# Antibody Fv variants against ribonuclease VapC

The target is VapC, a bacterial ribonuclease. Its site combines nonpolar side chains on helices with neighbouring loops and charged residues.

Target sequence: MILLDTNVLSELARAVPEPNVLAWAGTVTVADLCTTTITEAELRFGLALLPTGKRQAQLTQAVEMVLATVVQHRVLPFDRTAAQAYADLASARRRRGRPVDTADLQIQAIGLAHSVTAIATRNTSDFADCGIPIVNPWQAP

Starting Fv: VH: QVQLQESGPGLVKPSQTLSLTCSFSGFKLNKATVAVGWIRQPSGKGLEWLAHINDYLGDDYNPSLKSRLTISKDTSKNQVSLKITSVTAADTAVYFCARIDMELRAFDSWGQGTLVTVSS VL: DIQMTQSTSSLSASVGDRVTITCRASQSISDNLNWYQQKPGKAVKLLIYWASKLQSGVPSRFSGSGSGTDYTLTISSLQQEDFATYFCQQYKSAPITFGQGTKLEIK

Backbone model:
Amino acid sequence: MILLDTNVLSELARAVPEPNVLAWAGTVTVADLCTTTITEAELRFGLALLPTGKRQAQLTQAVEMVLATVVQHRVLPFDRTAAQAYADLASARRRRGRPVDTADLQIQAIGLAHSVTAIATRNTSDFADCGIPIVNPWQAP
Amino acid sequence: QVQLQESGPGLVKPSQTLSLTCSFSGFKLNKATVAVGWIRQPSGKGLEWLAHINDYLGDDYNPSLKSRLTISKDTSKNQVSLKITSVTAADTAVYFCARIDMELRAFDSWGQGTLVTVSS
Amino acid sequence: DIQMTQSTSSLSASVGDRVTITCRASQSISDNLNWYQQKPGKAVKLLIYWASKLQSGVPSRFSGSGSGTDYTLTISSLQQEDFATYFCQQYKSAPITFGQGTKLEIK
């Protein structure tokens, strides 16, 4: 399964996604796509922060549609195995003295715990060296 | 330290397209909790919200100006741009970009502003 | 659209005075109200968010109060650097709107 980071999933929820991201999506099998509870939480939190209005309602519907149709509710949890993988990843990053975004490490940990074959993200440097192949859909194949 | 800096043409002729760029540092436009917005102030007048953009929840526009506005981002360069088509003298103003902290629901850091004059 | 009204456009005061600036929304905004300070040639500064929360780095002489449609910014002891224009702004619903501003001038 290919794990979609928040930026990839949100791009696919837009009315007019970036052409390179659409082209990449056309090369993958939808049944192989998943995301994480971390990504779902970030999206739902962001929707709750928006001012009330037509735009908030449209985006809420778009997020629900993408979760239902693009990843078909394949939303991987931050479980006990992911918690151990997170501890290993986070401690290694701290030893290197590199800034650590907790959410990005949790996504990587979920990917390791559930043996995903790749992570699709725009943030390739933050996901580098986690032991999973990284794909950037904004970069043309 | 968060900083935002506007750049623009200074002078634009009527009917042309006004292009503005916001360059920022000290944060990234890559979370649901952060947006960058544009606000303008005509001389001696109040503040008017134009548009804002969030990395993955997209853009929103002031409905009174939406047909003439386009906001875009280049997250690799830490830049947000605004275009205003078919400008008139009514578009003469100081243009500000600002960071929005979505949890505070506030424009918590502003640029210094750039004056744009629409004149023949 | 939610209209924000600052009924006083200009206010004169002396250093040391207690100053209040009022802002009224055309409908309830549930404390989604911010206060900003603007000085000529300087970036606009956030003072108060969520009606009453003091932004980091803002002096404690500034405070916000109110609820529903009626909100107040208070400066408890005016300092020389506080002479500026003050704007309220709502973030309850789009479009995001600002008050017209209240200019605070030295007497």
């Amino acid at each position: 399964m290919i794990l979609l980071d928040t930026n990839v999933l949100s791009e696919l929820a837009r009315a007019v996604p970036e052409p390179n991201v659409l082209a990449w999506a056309g090369t993958v099998t939808v049944a192989d796509l998943c995301t994480t509870t971390i990504t779902e939480a970030e999206l739902r939190f962001g929707l709750a922060l928006l001012p009330t209005g037509k735009r908030q309602a449209q985006l809420t519907q778009a997020v629900e549609m993408v979760l239902a149709t693009v990843v078909q509710h394949r939303v991987l949890p931050f479980d006990r195995t992911a918690a151990q993988a997170y501890a290993d990843l986070a401690s290694a990053r701290r030893r290197r003295g590199r800034p650590v975004d907790t959410a990005d490490l949790q996504i990587q940990a979920i990917g390791l715990a559930h043996s995903v074959t790749a992570i699709a993200t725009r943030n390739t440097s933050d996901f580098a060296d986690c032991g999973i192949p990284i794909v950037n859909p904004w970069q043309a194949p | 330290q968060v900083q935002l800096q506007e750049s623009g043409p200074g002078l634009v002729k009527p009917s042309q397209t006004l292009s503005l760029t916001c360059s920022f540092s000290g944060f990234k436009l890559n979370k649901a909790t952060v947006a960058v917005g544009w606000i303008r102030q005509p001389s001696g007048k109040g503040l008017e919200w134009l548009a804002h953009i969030n990395d993955y929840l997209g853009d929103d526009y002031n409905p009174s100006l939406k047909s003439r506005l386009t906001i875009s981002k280049d997250t690799s360069k830490n830049q947000v741009s605004l275009k205003i088509t078919s400008v008139t003298a009514a578009d003469t103003a100081v243009y500000f970009c600002a960071r929005i902290d979505m949890e505070l629901r506030a424009f918590d850091s502003w640029g210094q502003g750039t004056l744009v004059t629409v004149s023949s | 659209d939610i209209q924000m009204t600052q009924s006083t456009s200009s206010l004169s005061a002396s250093v040391g005075d207690r100053v209040t600036i009022t802002c009224r929304a055309s409908q309830s905004i549930s404390d989604n109200l911010n206060w900003y300070q603007q000085k000529p040639g300087k970036a606009v500064k956030l003072l108060i968010y969520w009606a009453s929360k003091l932004q980091s780095g803002v002096p404690s002489r500034f405070s916000g109060s109110g609820s529903g449609t009626d909100y107040t910014l208070t400066i408890s002891s005016l300092q020389q650097e506080d002479f500026a224009t003050y704007f309220c702004q709502q973030y309850k619903s789009a479009p995001i709107t600002f008050g017209q501003g209240t200019k605070l001038e030295i007497k």

All structures here are predictions, and each binding outcome comes from scoring a predicted interface, not from measurement. Numbering is sequential along each chain. Binder residues are marked VH or VL, and unmarked residues belong to the target.

At the start, VH Y56 and VH L57 in CDR-H2 lie against the helices, VH K31 pairs with D101, CDR-H3 meets F45, L49 and L50, and CDR-L3 meets P51 and T52. Each variant is made from and compared with the parent sequence, the best design so far.

1. What does VH Y56F + VL Y91R + VL S93N do? It is predicted to impair binding. Without its hydroxyl, the VH 56 ring leaves T6 and reaches the nonpolar L47 and V63, keeping S10 and L43. The two VL positions lose their contacts with P51 and T52, and VH D59 loses its salt bridge to R55. These losses may outweigh the new packing, but no replacement is isolated.

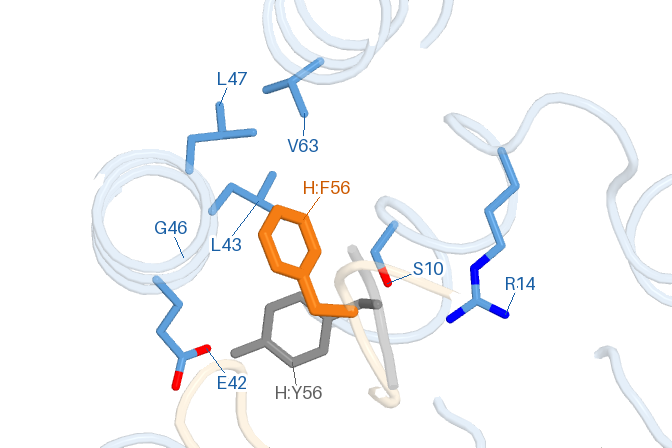
VH Y56F near target S10, L43, L47 and V63, with the old side chain gray, the new one orange and target residues blue. Only one of the repeated predictions is pictured each time, with dashes for its possible hydrogen bonds; some don't hold up in repeat predictions, and the text doesn't count them.

2. How does VH L57I + VH D59S + VH D60Y fare? It is far inferior by the score. In the parent sequence, VH L57 rests against G46, L47 and L50, while both aspartates engage R55. The variant cannot be placed reliably, so its contacts are unknown. Altered branching at VH 57 and the removal of negative charge near R55 are both plausible costs.

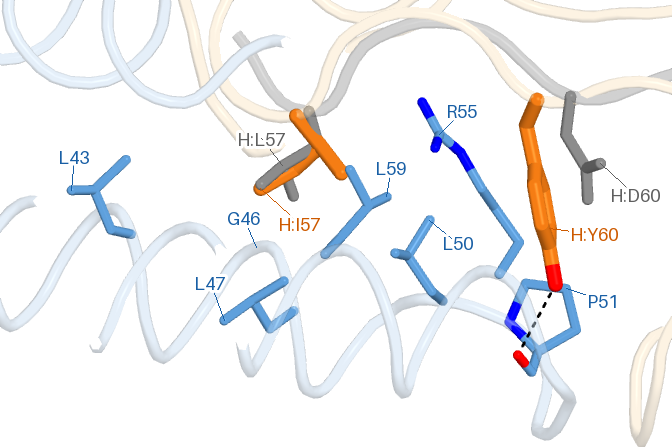
VH L57I and VH D60Y near target G46, L47, L50 and R55.

3. What follows from VH K28S + VH Y56F + VL S30Y? Predicted binding diminishes. Neither VH 28 nor VL 30 holds a steady contact before or after. This time the phenylalanine leaves L43 and lies by T6, N7 and E42, with a backbone hydrogen bond to S10. Those polar surroundings may suit it poorly, although the other replacements could also contribute.

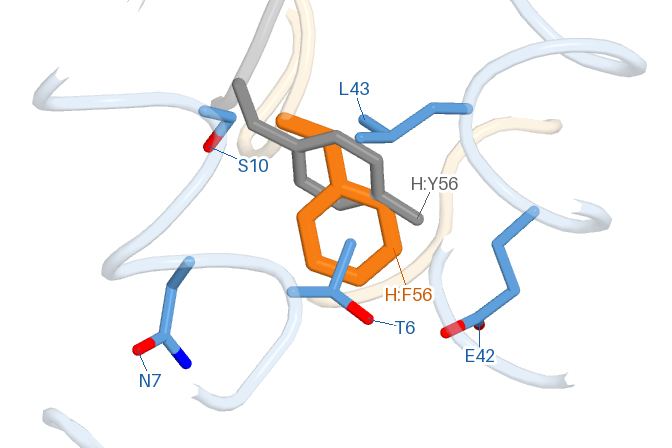
VH Y56F near target T6, N7, S10, E42 and L43.

4. What happens with VH R105N + VL Y91V? The pair is predicted to impair binding severely, and no dependable pose emerges. VH R105 normally hydrogen-bonds to the backbone of L49 and L50, while VL Y91 leans on P51. The shorter side chains may fail to reach those partners.

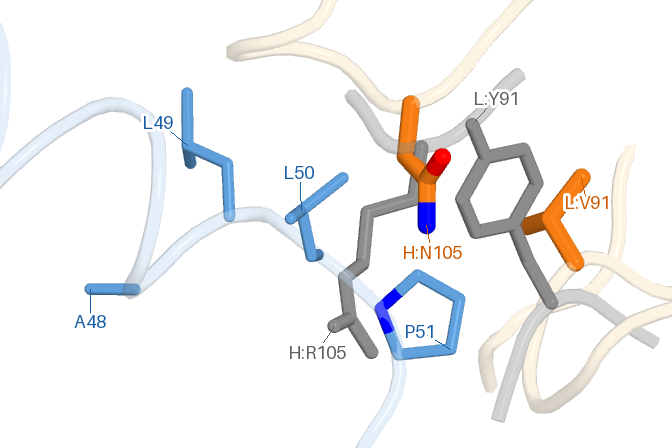
VH R105N and VL Y91V beside target L49, L50 and P51.

5. How does VH M102V compare? It is inferior by the score. Methionine touches both L49 and L50, whereas valine retains only L49. Both side chains are nonpolar, so the cost probably comes from lost reach.

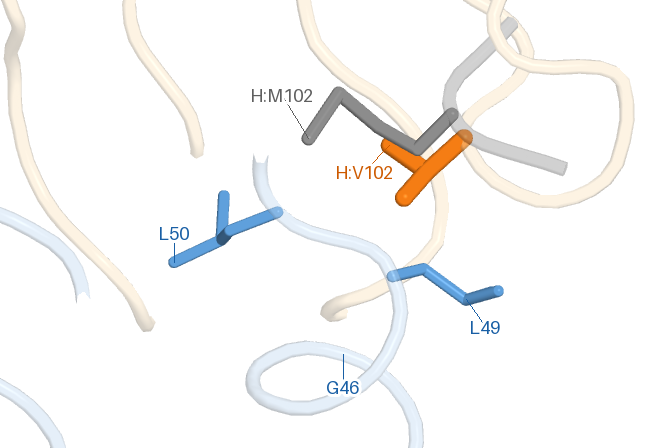
VH M102V beside target G46, L49 and L50.

6. What is the effect of VL K92Y? It is predicted to improve binding and enters the parent sequence. Either residue makes the same backbone-to-backbone hydrogen bond with T52, so the local contact does not explain the gain. Small adjustments elsewhere may: VH D55 gains a salt bridge to R122 and VH L57 a backbone hydrogen bond to R55, although VH D59 loses its salt bridge to R55.

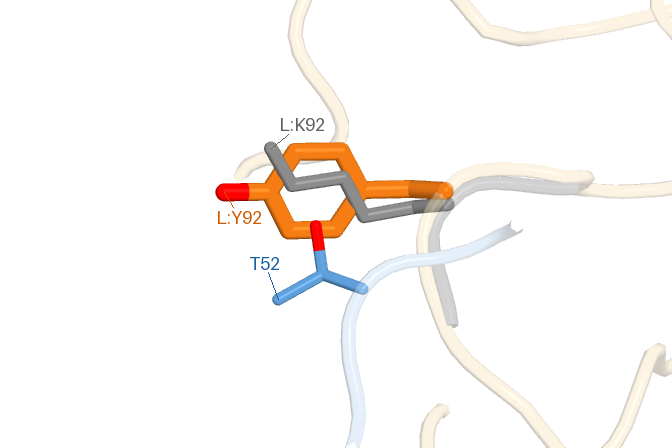
VL K92Y beside target T52.

7. Where does VH D60W + VL I96L rank? It is superior by the score, and both replacements are carried forward. The aspartate touches only R55, while tryptophan spreads across L50, P51, R55 and L59. VL 96 goes from no steady contact to grazing P51. Covering nonpolar surface with the broad indole ring is the likelier explanation, though neither replacement is tested alone.

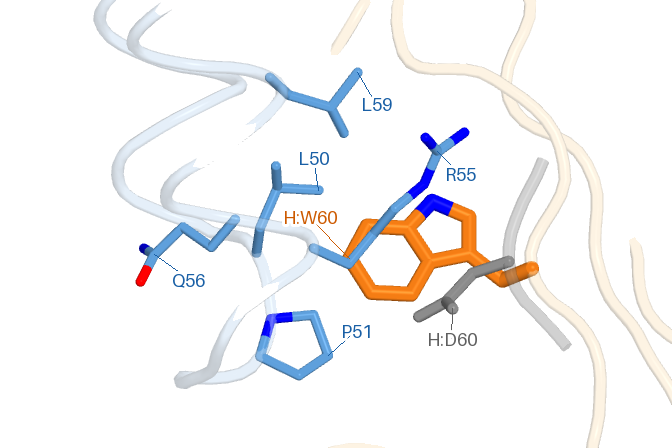
VH D60W near target L50, P51, R55 and L59.

8. What does VH R105L + VL Y92L do? Predicted binding diminishes sharply, and the variant has no reliable placement. A leucine side chain cannot supply the hydrogen bonds from VH R105 to the L49 and L50 backbone, and the VL ring lying against T52 is also removed. Together with variant 4, this suggests that the arginine matters, without isolating it.

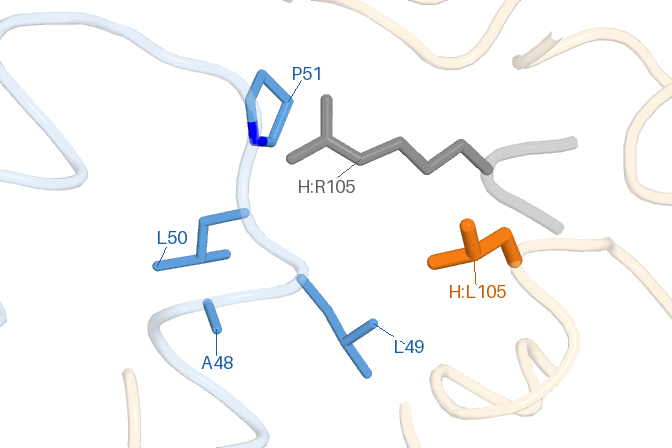
VH R105L beside target A48, L49, L50 and P51.

9. How does VH E103Q + VL Y91L fare? This pair is inferior by the score. VH 103 still meets F45 and VL 91 still meets P51. A negative charge and an aromatic ring are gone, but the contacts do not explain the decline.

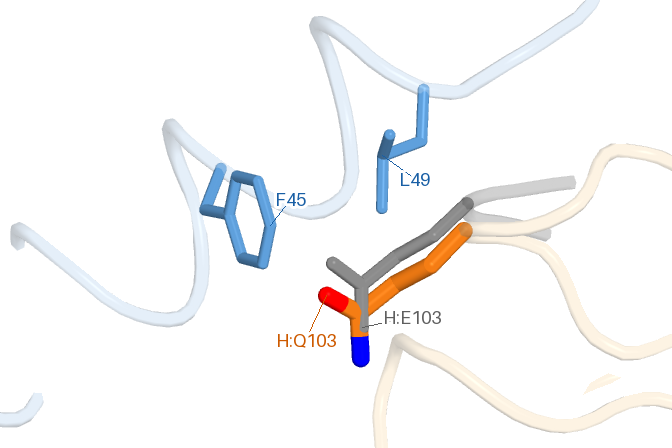
VH E103Q beside target F45 and L49.

10. What follows from VH L57N? This single replacement is predicted to impair binding greatly, leaving the pose uncertain. Leucine covers G46, L47 and L50. Asparagine is similar in size, but its polar amide would probably give up water there without finding good hydrogen-bond partners.

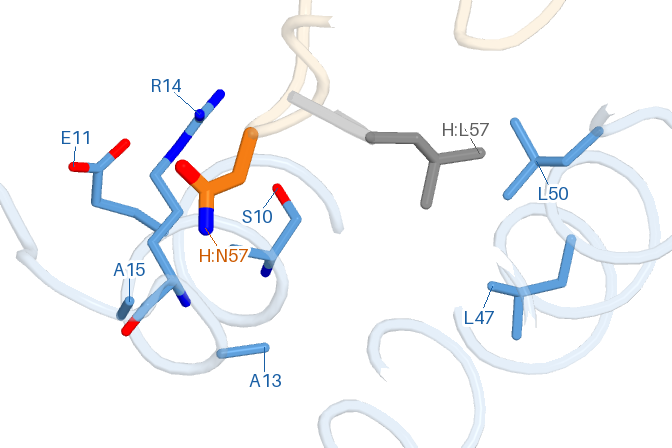
VH L57N, overlaid on the parent sequence's pose, with target S10, R14, L47 and L50.

11. How does VH D55S + VH L57F compare? It is about level by the score, so the parent sequence stays. Phenylalanine keeps the leucine's partners and adds L43 and L59. Serine gives up the salt bridge to R122 and only brushes S10, while VH K31 gains a salt bridge to E42. Gains and losses may cancel, and a larger nonpolar residue appears tolerable at VH 57.

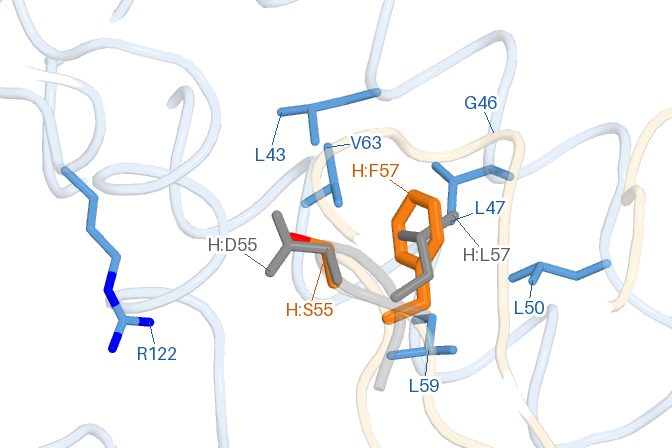
VH D55S and VH L57F with target L43, L47, L50, L59 and R122.

12. What happens with VH Y56W + VL Y91N + VL Y92S? The combination is predicted to boost binding and becomes the parent sequence. The pose shifts, and VH 56 exchanges T6, N7 and E42 for the nonpolar L47 and V63, keeping S10 and L43. VH N30 gains a backbone hydrogen bond to N7 and VH K31 a salt bridge to E42. Meanwhile the VL positions release P51 and T52, and VH D55 loses its bridge to R122. Tryptophan's fit plausibly offsets these losses, though the smaller VL residues may also help the shift.

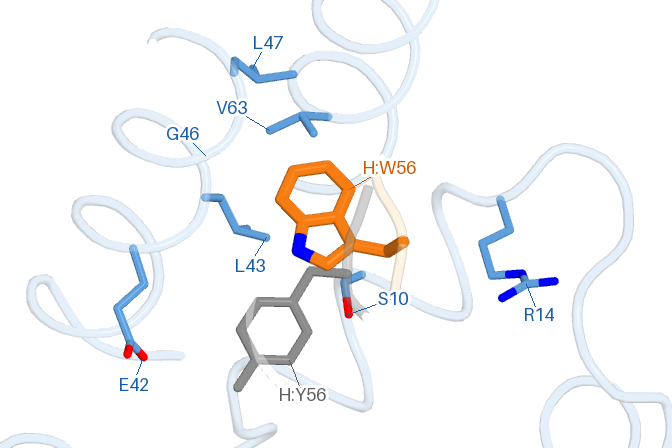
VH Y56W near target S10, E42, L43, L47 and V63.

13. Where does VH W56F rank? It is far inferior by the score. The smaller ring sits by T6, N7 and S10, abandoning L43, L47 and V63. Backbone hydrogen bonds from VH N30 to N7 and from VH D55 to R14 also disappear. This variant isolates tryptophan's advantage over phenylalanine, which probably comes from filling the space between the helices more fully.

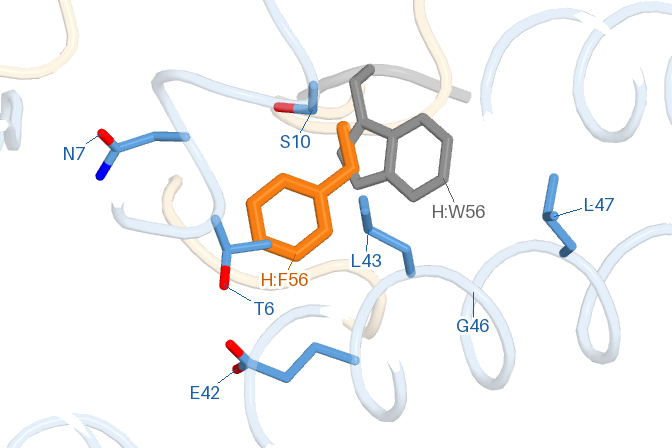
VH W56F near target T6, N7, S10, L43 and L47.

14. What is the effect of VH A32Q? It is predicted to diminish binding. Alanine lightly touches G46 and L49, whereas glutamine presses against G46. Elsewhere, VH W56 adds L59 and VH T75 hydrogen-bonds to R122, so lost contacts offer little explanation. A longer polar side chain may be awkward so close to the helix.

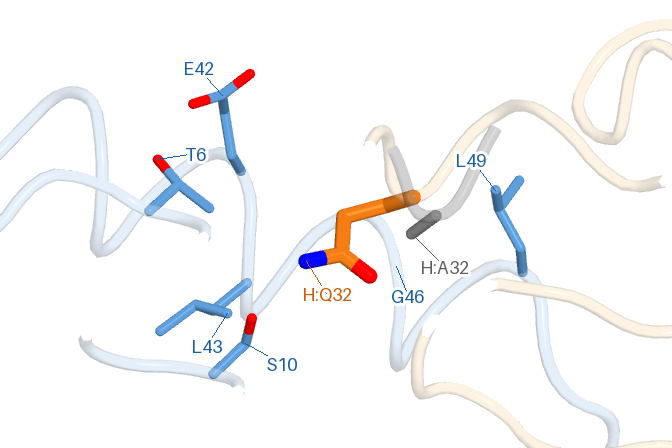
VH A32Q near target E42, L43, G46 and L49.

15. What does VH D55T + VH G58H + VH E103L do? It is predicted to impair binding heavily, with no trustworthy pose. In the parent sequence, VH D55 makes a backbone hydrogen bond to R14, VH G58 skims R55 and VH E103 rests on F45. Replacing glycine could strain CDR-H2, and removing two negative charges could matter at an arginine-rich site, but the effects cannot be separated.

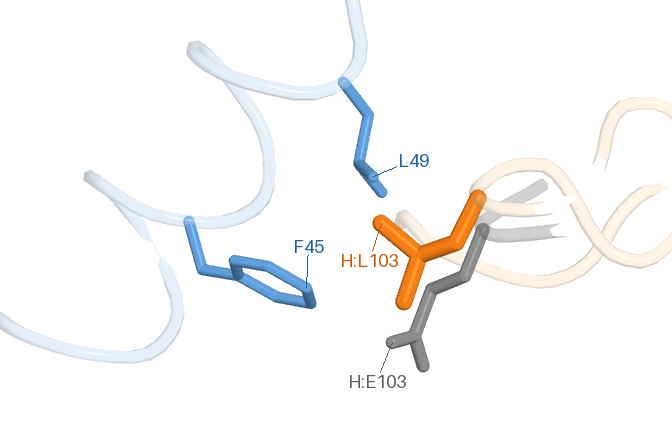
VH E103L, overlaid on the parent sequence's pose, beside target F45 and L49.

The best design overall is variant 12, which is far superior to the start by the score and has a confidently predicted interface. It differs from the start by VH Y56W + VH D60W + VL Y91N + VL K92S + VL I96L.

Final Fv: VH: QVQLQESGPGLVKPSQTLSLTCSFSGFKLNKATVAVGWIRQPSGKGLEWLAHINDWLGDWYNPSLKSRLTISKDTSKNQVSLKITSVTAADTAVYFCARIDMELRAFDSWGQGTLVTVSS VL: DIQMTQSTSSLSASVGDRVTITCRASQSISDNLNWYQQKPGKAVKLLIYWASKLQSGVPSRFSGSGSGTDYTLTISSLQQEDFATYFCQQNSSAPLTFGQGTKLEIK

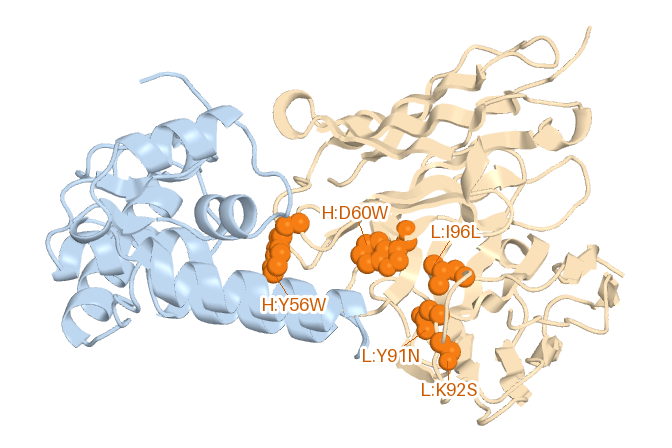
The whole final complex, with the target pale blue, the binder pale orange and side chains that differ from the start as orange spheres.

The predictions favor a binder that covers VapC's nonpolar helical surface with CDR-H2. That means tryptophan at VH 56 against L43, L47 and V63, leucine or perhaps phenylalanine at VH 57 against G46 and L50, and probably tryptophan at VH 60 over L50 and R55. Around this core, VH K31 supplies a positive charge for E42 and D101, VH T33 and VH E103 meet F45, and backbone hydrogen bonds reach N7, R14 and R55. VL 91 and VL 92 can be small and polar, at least alongside VH W56.

The predictions disfavor phenylalanine at VH 56, polar asparagine at VH 57, short valine at VH 102 and glutamine at VH 32. Less directly, because the evidence comes from combined replacements, they also favor keeping arginine at VH 105, glutamate at VH 103 and glycine at VH 58.